# Substitutions in a minibinder against a putative Clostridium membrane protein

The target is a putative membrane protein from Clostridium, possibly a single domain of it.

Target sequence: MSDTTDYIDQFIKNIGLNLAGFEKLGAALLSLGYLYYVNSAQVDTLEVLGISNGNETPEQIIVNGQRLVLLGYITLYIVSVKRLEEKEFLNSVRESNINITPYEAVSISYLISVFANLLRLDAFIQIQNAENEEQ

Starting binder sequence: EYQKKVLKEMYKAFKKIFKKRGSSDAAIEFLDDIFEVLEEAEDEDDAGDIEELLERLIEALERMEERERR

Computed backbone of the complex, before any changes:
Amino acid sequence: MSDTTDYIDQFIKNIGLNLAGFEKLGAALLSLGYLYYVNSAQVDTLEVLGISNGNETPEQIIVNGQRLVLLGYITLYIVSVKRLEEKEFLNSVRESNINITPYEAVSISYLISVFANLLRLDAFIQIQNAENEEQ
Amino acid sequence: EYQKKVLKEMYKAFKKIFKKRGSSDAAIEFLDDIFEVLEEAEDEDDAGDIEELLERLIEALERMEERERR
């Protein structure tokens, strides 16, 4: 029935818009988080040169940046899982023969990044704590 | 299916790493919280949307930050 086909088409369009929106958010979080890395390195440079730079230490800045990076990768992982499901759904209802393997690889690569960045966050927090105790 | 197995194996491995590194109880609880969110995201029967999952992540981050400030 044409009404059922129109419903499926609108459903897929709405999912696509939703996923693209969160993909932008995830990518923006990564970008902002890595800008924190740049700022941390700049403050570190100024400290090496003996120049006072205000209130935040490189260790504080990088921990906050790493939190943003982690949120970004988790967001992108979740989007990738939902996109994989979308393509599987399209194959089942439209016989589209989409090759699923690349979507699986994207999802797994983000998952690896999530855990790598969880460990990096933990390490940066430990470094921050060690530096605070030395003062 | 494949993603579920990878998630579980990575969680187990990284929890062991966190413990061997002497990670705080707050960090280990955060790892557990993240695993639960990721597990729900992979659930084929999920009624939760991405916004709900992200709210839970933000709450988990806030809890860990609060505990680390002590």
């Amino acid at each position: 029935m044409s009404d059922t086909t129109d419903y499926i088409d609108q459903f897929i369009k709405n999912i696509g818009l939703n996923l693209a929106g969160f993909e932008k958010l995830g990518a923006a979080l990564l970008s902002l988080g890595y800008l924190y890395y740049v700022n941390s390195a700049q403050v570190d440079t100024l400290e090496v040169l003996g120049i006072s730079n205000g209130n935040e230490t490189p260790e504080q800045i990088i921990v906050n940046g790493q939190r943003l990076v982690l949120l970004g990768y988790i967001t992108l992982y979740i989007v990738s899982v939902k996109r994989l499901e979308e393509k599987e759904f399209l194959n089942s209802v439209r016989e589209s023969n989409i090759n699923i393997t690349p979507y699986e690889a994207v999802s797994i690569s983000y998952l690896i990044s999530v855990f790598a960045n969880l460990l990096r966050l933990d390490a940066f927090i430990q470094i921050q704590n060690a530096e605070n105790e030395e003062q | 299916e494949y993603q579920k197995k990878v998630l579980k194996e990575m969680y187990k491995a990284f929890k062991k790493i966190f413990k061997k590194r002497g990670s705080s109880d707050a960090a280990i609880e955060f790892l557990d919280d993240i695993f639960e969110v990721l597990e729900e995201a992979e659930d084929e029967d999920d009624a939760g949307d991405i916004e709900e999952l992200l709210e839970r992540l933000i709450e988990a981050l806030e809890r860990m930050e609060e505990r680390e400030r002590r």

All structures and binding outcomes here are computed predictions, with no affinity measurements behind them.

## F18Y/E68R

Binder Phe18 lay against target Leu118, Leu119 and Asp122, while binder Glu68 grazed target Ile125 and Asn129. Predicted binding for F18Y/E68R was far weaker than for the starting design, which remained the running best.

Tyr18 hydrogen-bonded to the target backbone at Phe115 and Leu119, and Arg68 formed a salt bridge with target Asp122. Binder Val6 and Leu7, however, lost contacts, so the new polar interactions may have come at the cost of the first helix's fit.

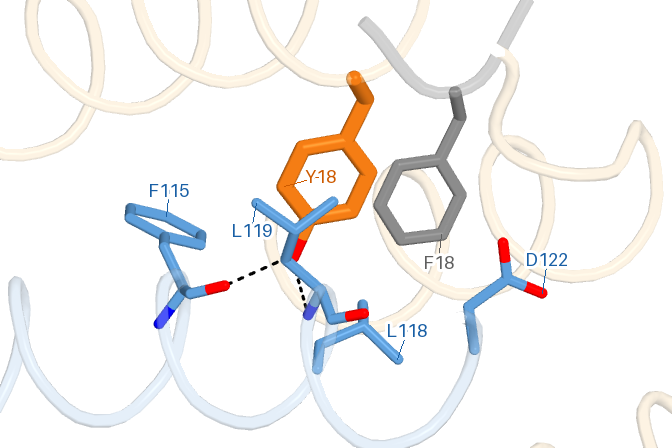
F18Y beside target Phe115, Leu118, Leu119 and Asp122, with the old side chain gray, the new one orange and target residues blue. In every panel, a dashed line is a polar contact in that particular model; some don't hold up in repeat predictions, and the text doesn't count them.

## Y2P/E65K

Binder Tyr2 touched target Ile108, and binder Glu65 formed a salt bridge with target Arg67. The Y2P/E65K change increased predicted affinity, and this variant became the running best.

Pro2 touched target Glu104 as well as Ile108, while Lys65 stayed against Arg67 without the salt bridge. Proline often suits the start of a helix, which may have helped, but neither substitution was tested alone.

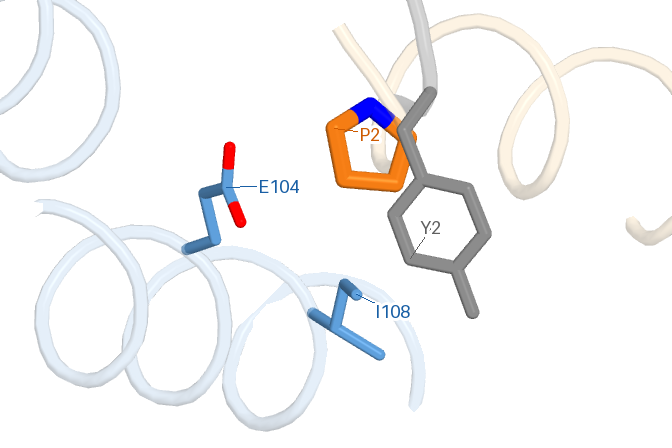
Y2P with target Glu104 and Ile108.

## L38M/L53V

Binder Leu38 rested on target Tyr77, and binder Leu53 on target Ile78. Placed in the running best, L38M/L53V shifted predicted binding unfavorably and was dropped.

Met38 reached target Ile74, Tyr77 and Val114, but the shorter Val53 only brushed Ile78, and binder Pro2 and Val6 lost contacts. Looser packing at these places may have outweighed methionine's extra reach.

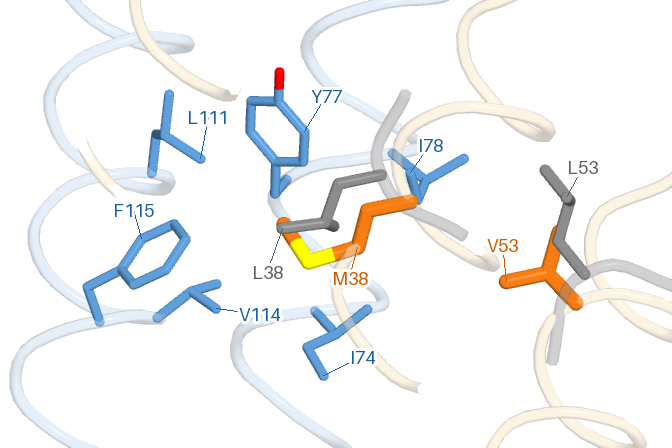
L38M/L53V with target Ile74, Tyr77, Ile78, Leu111, Val114 and Phe115.

## F14A/E44P

Binder Phe14, in the first helix, covered target Phe115 and Leu119, while the binder's loop residue Glu44 sat near the like-charged target Glu88. With F14A/E44P, modelled binding worsened, so the running best stood.

Ala14 kept Phe115 but lost Leu119, and Pro44 skimmed target Glu85. Removing a large ring from a hydrophobic patch probably cost more than any relief of repulsion returned.

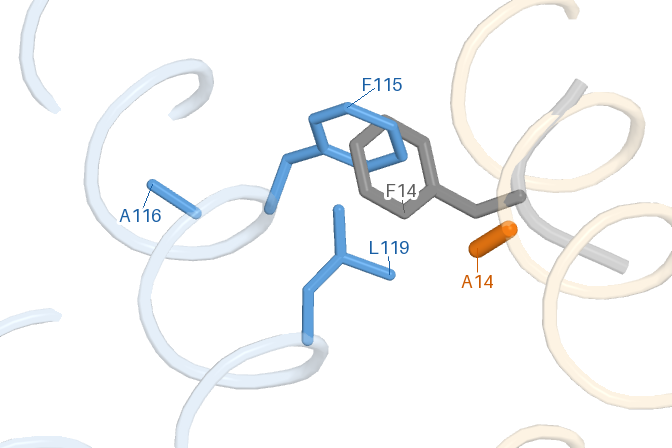
F14A with target Phe115, Ala116 and Leu119.

## F18K/L38Q

Binder Phe18 met target Leu118, Leu119 and Asp122, and binder Leu38 met target Tyr77. With F18K/L38Q made, the binder was expected to bind far worse, and the pair was discarded.

The complex could not be modelled with confidence, leaving no new contacts to interpret. Both substitutions put polar groups in place of hydrophobic ones, and shedding their water at the interface was plausibly too costly.

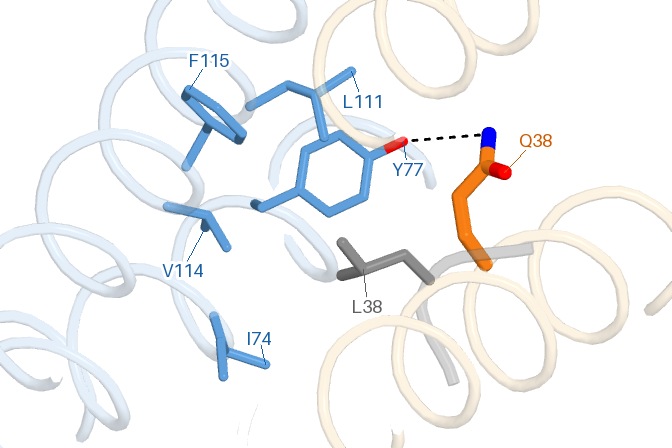
L38Q with target Ile74, Tyr77, Leu111, Val114 and Phe115.

## L54F/L57F

In the binder's third helix, Leu54 contacted target Phe22 and Thr75, and Leu57 contacted target Leu71 and Ile74. The L54F/L57F variant was predicted to be a much worse binder than the running best and was set aside.

Phe54 met target Leu25 and Leu29 instead of leucine's partners, and Phe57 kept only Ile74. The rings were probably too bulky for the spaces the leucines had filled.

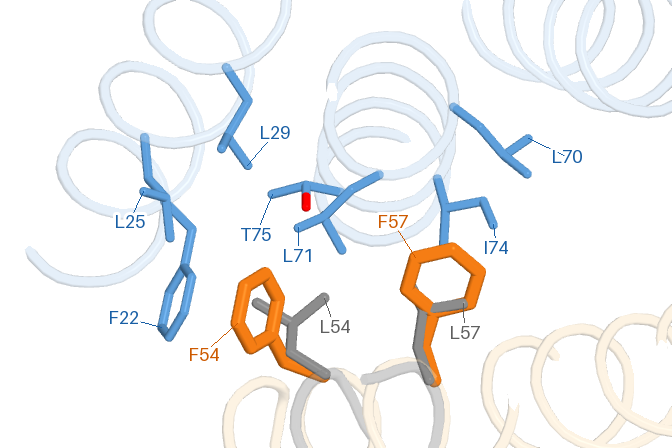
L54F/L57F with target Phe22, Leu25, Leu29, Leu70, Leu71, Ile74 and Thr75.

## M10L/E44P

Binder Met10 touched target Ile112 and Phe115, and binder Glu44 lay near target Glu88. Predicted binding strength for M10L/E44P seemed level with the running best, which was retained.

Leu10 added target Leu111 to methionine's partners, and Pro44 again skimmed target Glu85. Since Pro44 was tolerated here, F14A looked the likelier cause of the loss with F14A/E44P.

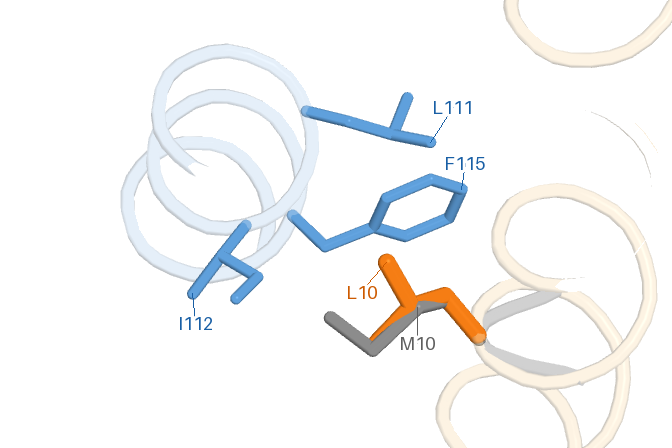
M10L with target Leu111, Ile112 and Phe115.

## I50S/L53Q

Binder Ile50 lay against target Phe22, Ile78 and Lys82, and binder Leu53 also touched Ile78. The I50S/L53Q change sharply decreased predicted affinity and was not kept.

Ser50 lost Ile78, although Gln53 still reached it, and the backbone hydrogen bond between binder Ala41 and target Lys82 disappeared. Polar side chains probably made a poor cover for the nonpolar surface around Ile78.

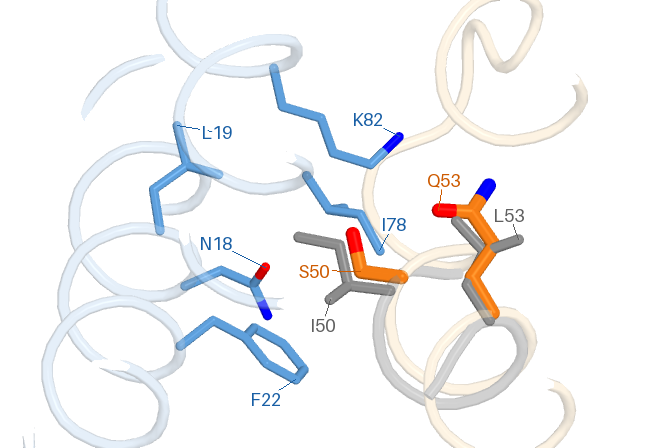
I50S/L53Q with target Asn18, Leu19, Phe22, Ile78 and Lys82.

## A41V/E42L

Binder Ala41 touched target Ile78 and made a backbone hydrogen bond with target Lys82, while binder Glu42 hydrogen-bonded to target Tyr77. In the running best, A41V/E42L left predicted binding about where it was and was not adopted.

Val41 kept Ile78, and both new side chains reached target Val81. The hydrogen bonds were gone, suggesting a roughly even trade of polar for hydrophobic contact.

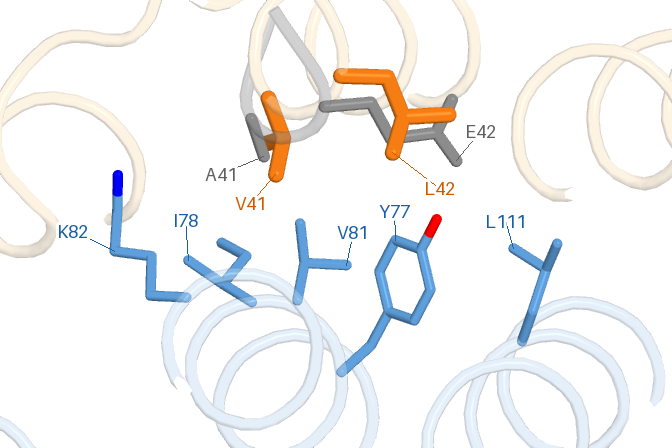
A41V/E42L with target Tyr77, Ile78, Val81, Lys82 and Leu111.

## M10L/L57A

Binder Met10 sat against target Ile112 and Phe115, and binder Leu57 against target Leu71 and Ile74. With M10L/L57A, modelled binding improved, and the variant became the running best, carrying Y2P/E65K with it.

Leu10 again added target Leu111, while Ala57 kept only Ile74. Binder Leu38, Ile58 and Met64 gained target Phe115, Leu71 and Leu121, respectively. A smaller residue at 57 may have let its neighbors settle against the target. M10L had brought no gain alongside E44P, which hints at L57A or the combination without isolating either.

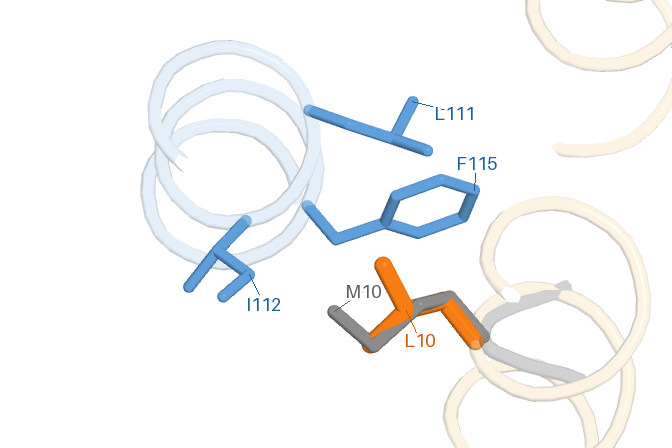
M10L with target Leu111, Ile112 and Phe115.

## F30L/E51A

Binder Phe30 spanned target Leu70 and Leu118, and binder Glu51 grazed target Phe22. With F30L/E51A made, the binder was expected to bind about equally well, so the running best stayed.

Leu30 kept only Leu118, while Ala51 settled against Phe22 and binder Phe14 gained target Ala116. Small gains and losses may have cancelled.

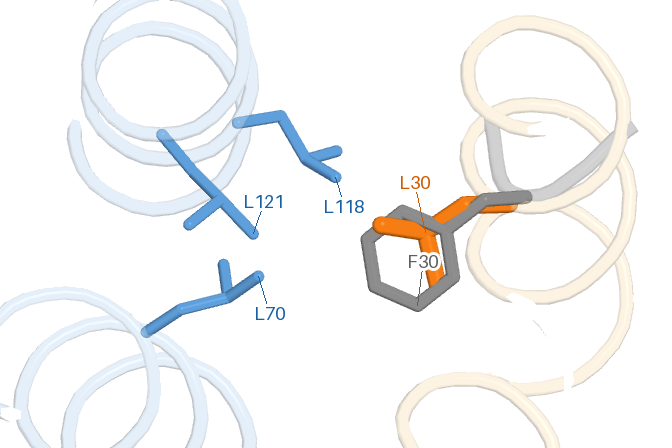
F30L with target Leu70, Leu118 and Leu121.

## Q3L/S23A

Binder Gln3 lightly brushed target Tyr77, Leu84, Ile108 and Leu111, and the binder's loop residue Ser23 hydrogen-bonded to target Asp122. Q3L/S23A was predicted to be about as good a binder as the running best and was not carried forward.

Leu3 lay against target Ser107 and Ile108, while Ala23 had no hydroxyl to offer Asp122. Either that hydrogen bond mattered little or the new packing offset its loss.

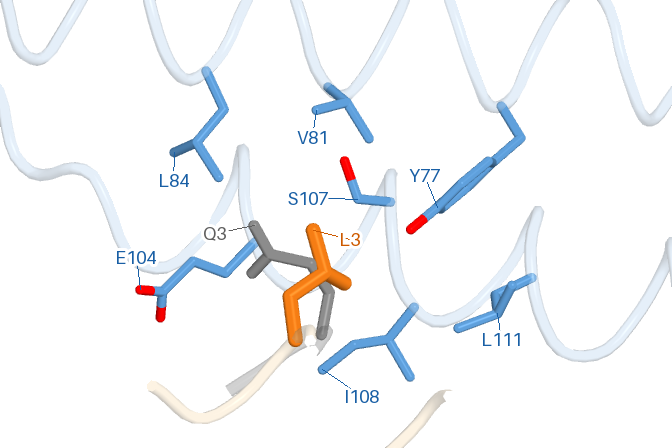
Q3L with target Tyr77, Val81, Leu84, Glu104, Ser107, Ile108 and Leu111.

## F18R/E44N

Binder Phe18 contacted target Leu118, Leu119 and Asp122, and binder Glu44 lay close to target Glu85 and Glu88. Predicted binding strength for F18R/E44N fell far below the running best, which was retained.

Arg18 hydrogen-bonded to the Leu118 backbone and touched Asp122, but no longer packed against the leucines. Binder Arg21 lost both Leu119 and its salt bridge with Asp122. Asn44 made a backbone hydrogen bond with target Lys82. Together with the Lys18 variant, this suggested that a positive charge at 18 was costly despite the nearby aspartate.

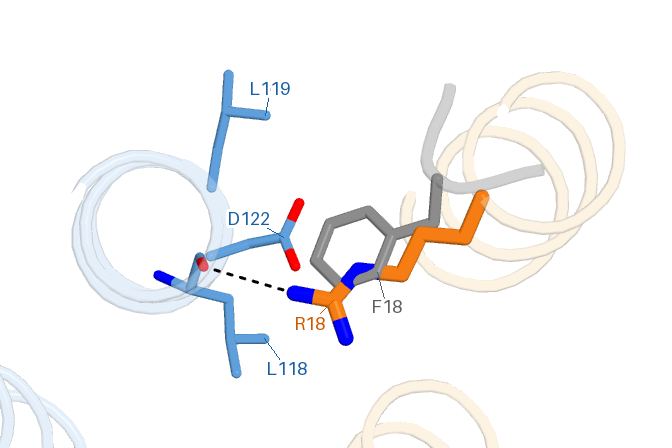
F18R with target Leu118, Leu119 and Asp122.

## F18Y/L61F

Binder Phe18 lay against target Leu118, Leu119 and Asp122, and binder Leu61 against target Arg67 and Leu71. The F18Y/L61F change left predicted affinity essentially unaltered and was not adopted.

Tyr18 hydrogen-bonded to the Leu118 backbone while touching Leu119 and Asp122. Phe61 added target Leu70 and Ile74, as binder Ala57 lost Ile74. Tyrosine could therefore be accommodated, so the drop with F18Y/E68R may have reflected Arg68 or the different background, unless Phe61 masked a cost here.

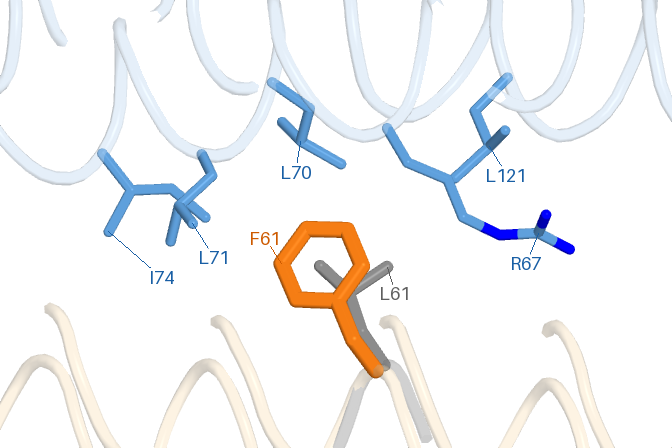
L61F with target Arg67, Leu70, Leu71, Ile74 and Leu121.

## F14I/L38K

Binder Phe14 touched target Phe115 and Leu119, and binder Leu38 touched target Tyr77 and Phe115. Placed in the running best, F14I/L38K shifted predicted binding very unfavorably and was dropped.

No reliable binding arrangement emerged. Losing the ring at 14 and putting a charge among aromatic residues at 38 were both plausible causes, and they could not be separated.

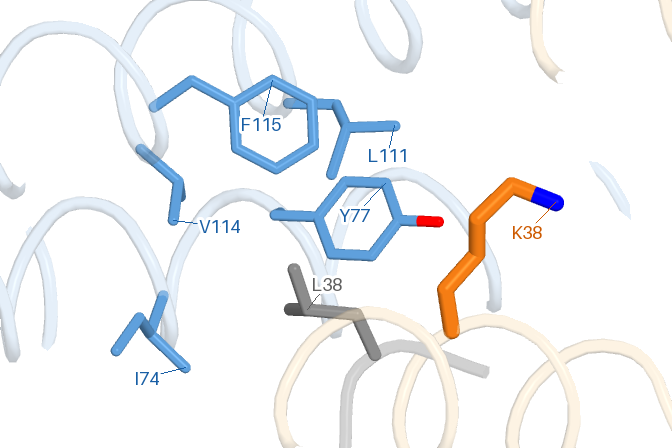
L38K with target Ile74, Tyr77, Leu111, Val114 and Phe115.

## G22H/L31W

The binder's loop residue Gly22 grazed target Gln126, and binder Leu31 rested on target Phe115. With G22H/L31W, modelled binding worsened greatly, so the running best stood.

His22 still only grazed Gln126. Trp31 lost Phe115 and made slight contact with target Leu118, which binder Phe18 no longer reached. Tryptophan may have been too large, or the loop may have needed glycine's flexibility.

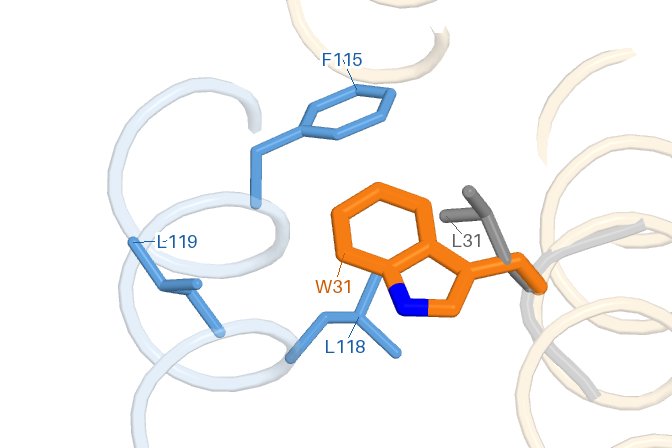
L31W with target Phe115, Leu118 and Leu119.

## Q3L/V6I

Binder Gln3 made only glancing contacts, including target Ile108 and Leu111, which binder Val6 touched more fully. With Q3L/V6I made, the binder was expected to bind about equally well, and the pair was not kept.

Leu3 again met target Ser107 and Ile108, Ile6 kept valine's partners, and binder Pro2 lost target Glu104. Extra hydrophobic bulk at this end seemed to offer little.

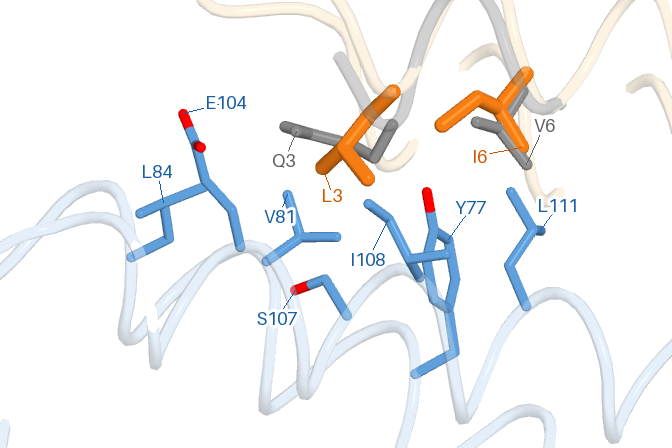
Q3L/V6I with target Tyr77, Val81, Leu84, Glu104, Ser107, Ile108 and Leu111.

## E42N/L61I

Binder Glu42 touched and hydrogen-bonded to target Tyr77, and binder Leu61 contacted target Arg67 and Leu71. E42N/L61I was predicted to be about as good a binder as the running best, which stayed in place.

Asn42 preserved the hydrogen bond and Ile61 kept leucine's partners, which probably explains why so little changed.

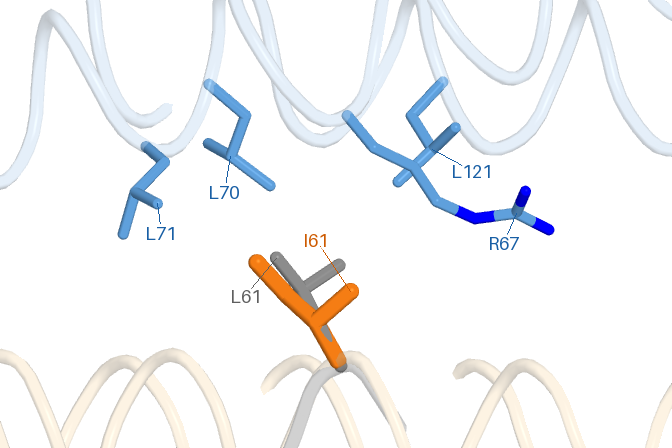
L61I with target Arg67, Leu70, Leu71 and Leu121.

## E1K/E42I

Binder Glu1 had no lasting contact with the target, while binder Glu42 hydrogen-bonded to target Tyr77. Predicted binding strength for E1K/E42I seemed level with the running best, and the pair was not adopted.

Lys1 likewise found no steady partner, and Ile42 met target Val81 instead of Tyr77. Binder Leu38 gained target Val114 and a backbone hydrogen bond with Tyr77, perhaps offsetting binder Ala41's loss of target Ile78 and Lys82.

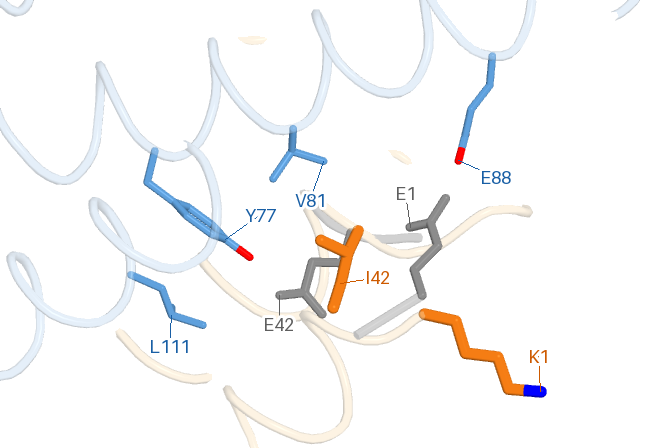
E1K/E42I with target Tyr77, Val81, Glu88 and Leu111.

## The final design

The best design overall carried Y2P/M10L/L57A/E65K. It was predicted to bind better than the starting design, with a confidently modelled interface.

Final binder sequence: EPQKKVLKELYKAFKKIFKKRGSSDAAIEFLDDIFEVLEEAEDEDDAGDIEELLERAIEALERMKERERR

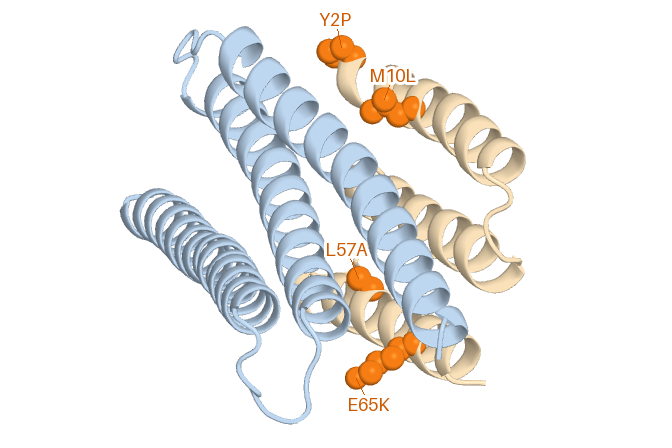
The whole final complex, with the target pale blue, the binder pale orange and side chains differing from the start as orange spheres.

## What this target wants from a binder

The predictions favor a close-fitting hydrophobic face on the target's helices. Binder positions 6, 7, 10, 11, 14 and 18 covered the target stretch from Ile108 to Leu119, with aromatic rings preferred at 14 and 18. Binder Leu31, Ile34 and Leu38 met target Ile74, Tyr77, Phe115 and Leu118, while binder Ile50, Leu53 and Leu54 covered target Phe22, Thr75 and Ile78. Medium-sized aliphatic side chains appeared to suit these sites. Binder Arg21, paired with target Asp122 and Gln126, supplied a polar contact that seems worth preserving.

The favored combinations were Pro2 with Lys65 and Leu10 with Ala57. Binder positions 3, 42 and 61 accepted several side chains without a net predicted gain.

The predictions argue against positive charge at binder position 18, polar or charged residues at 38, polar replacements at 50 and 53 together, and larger rings at 31 or at 54 and 57. Because substitutions came in pairs, these preferences remain inferences. New hydrogen bonds and salt bridges did not ensure better predicted binding, especially where the surrounding hydrophobic fit was disturbed.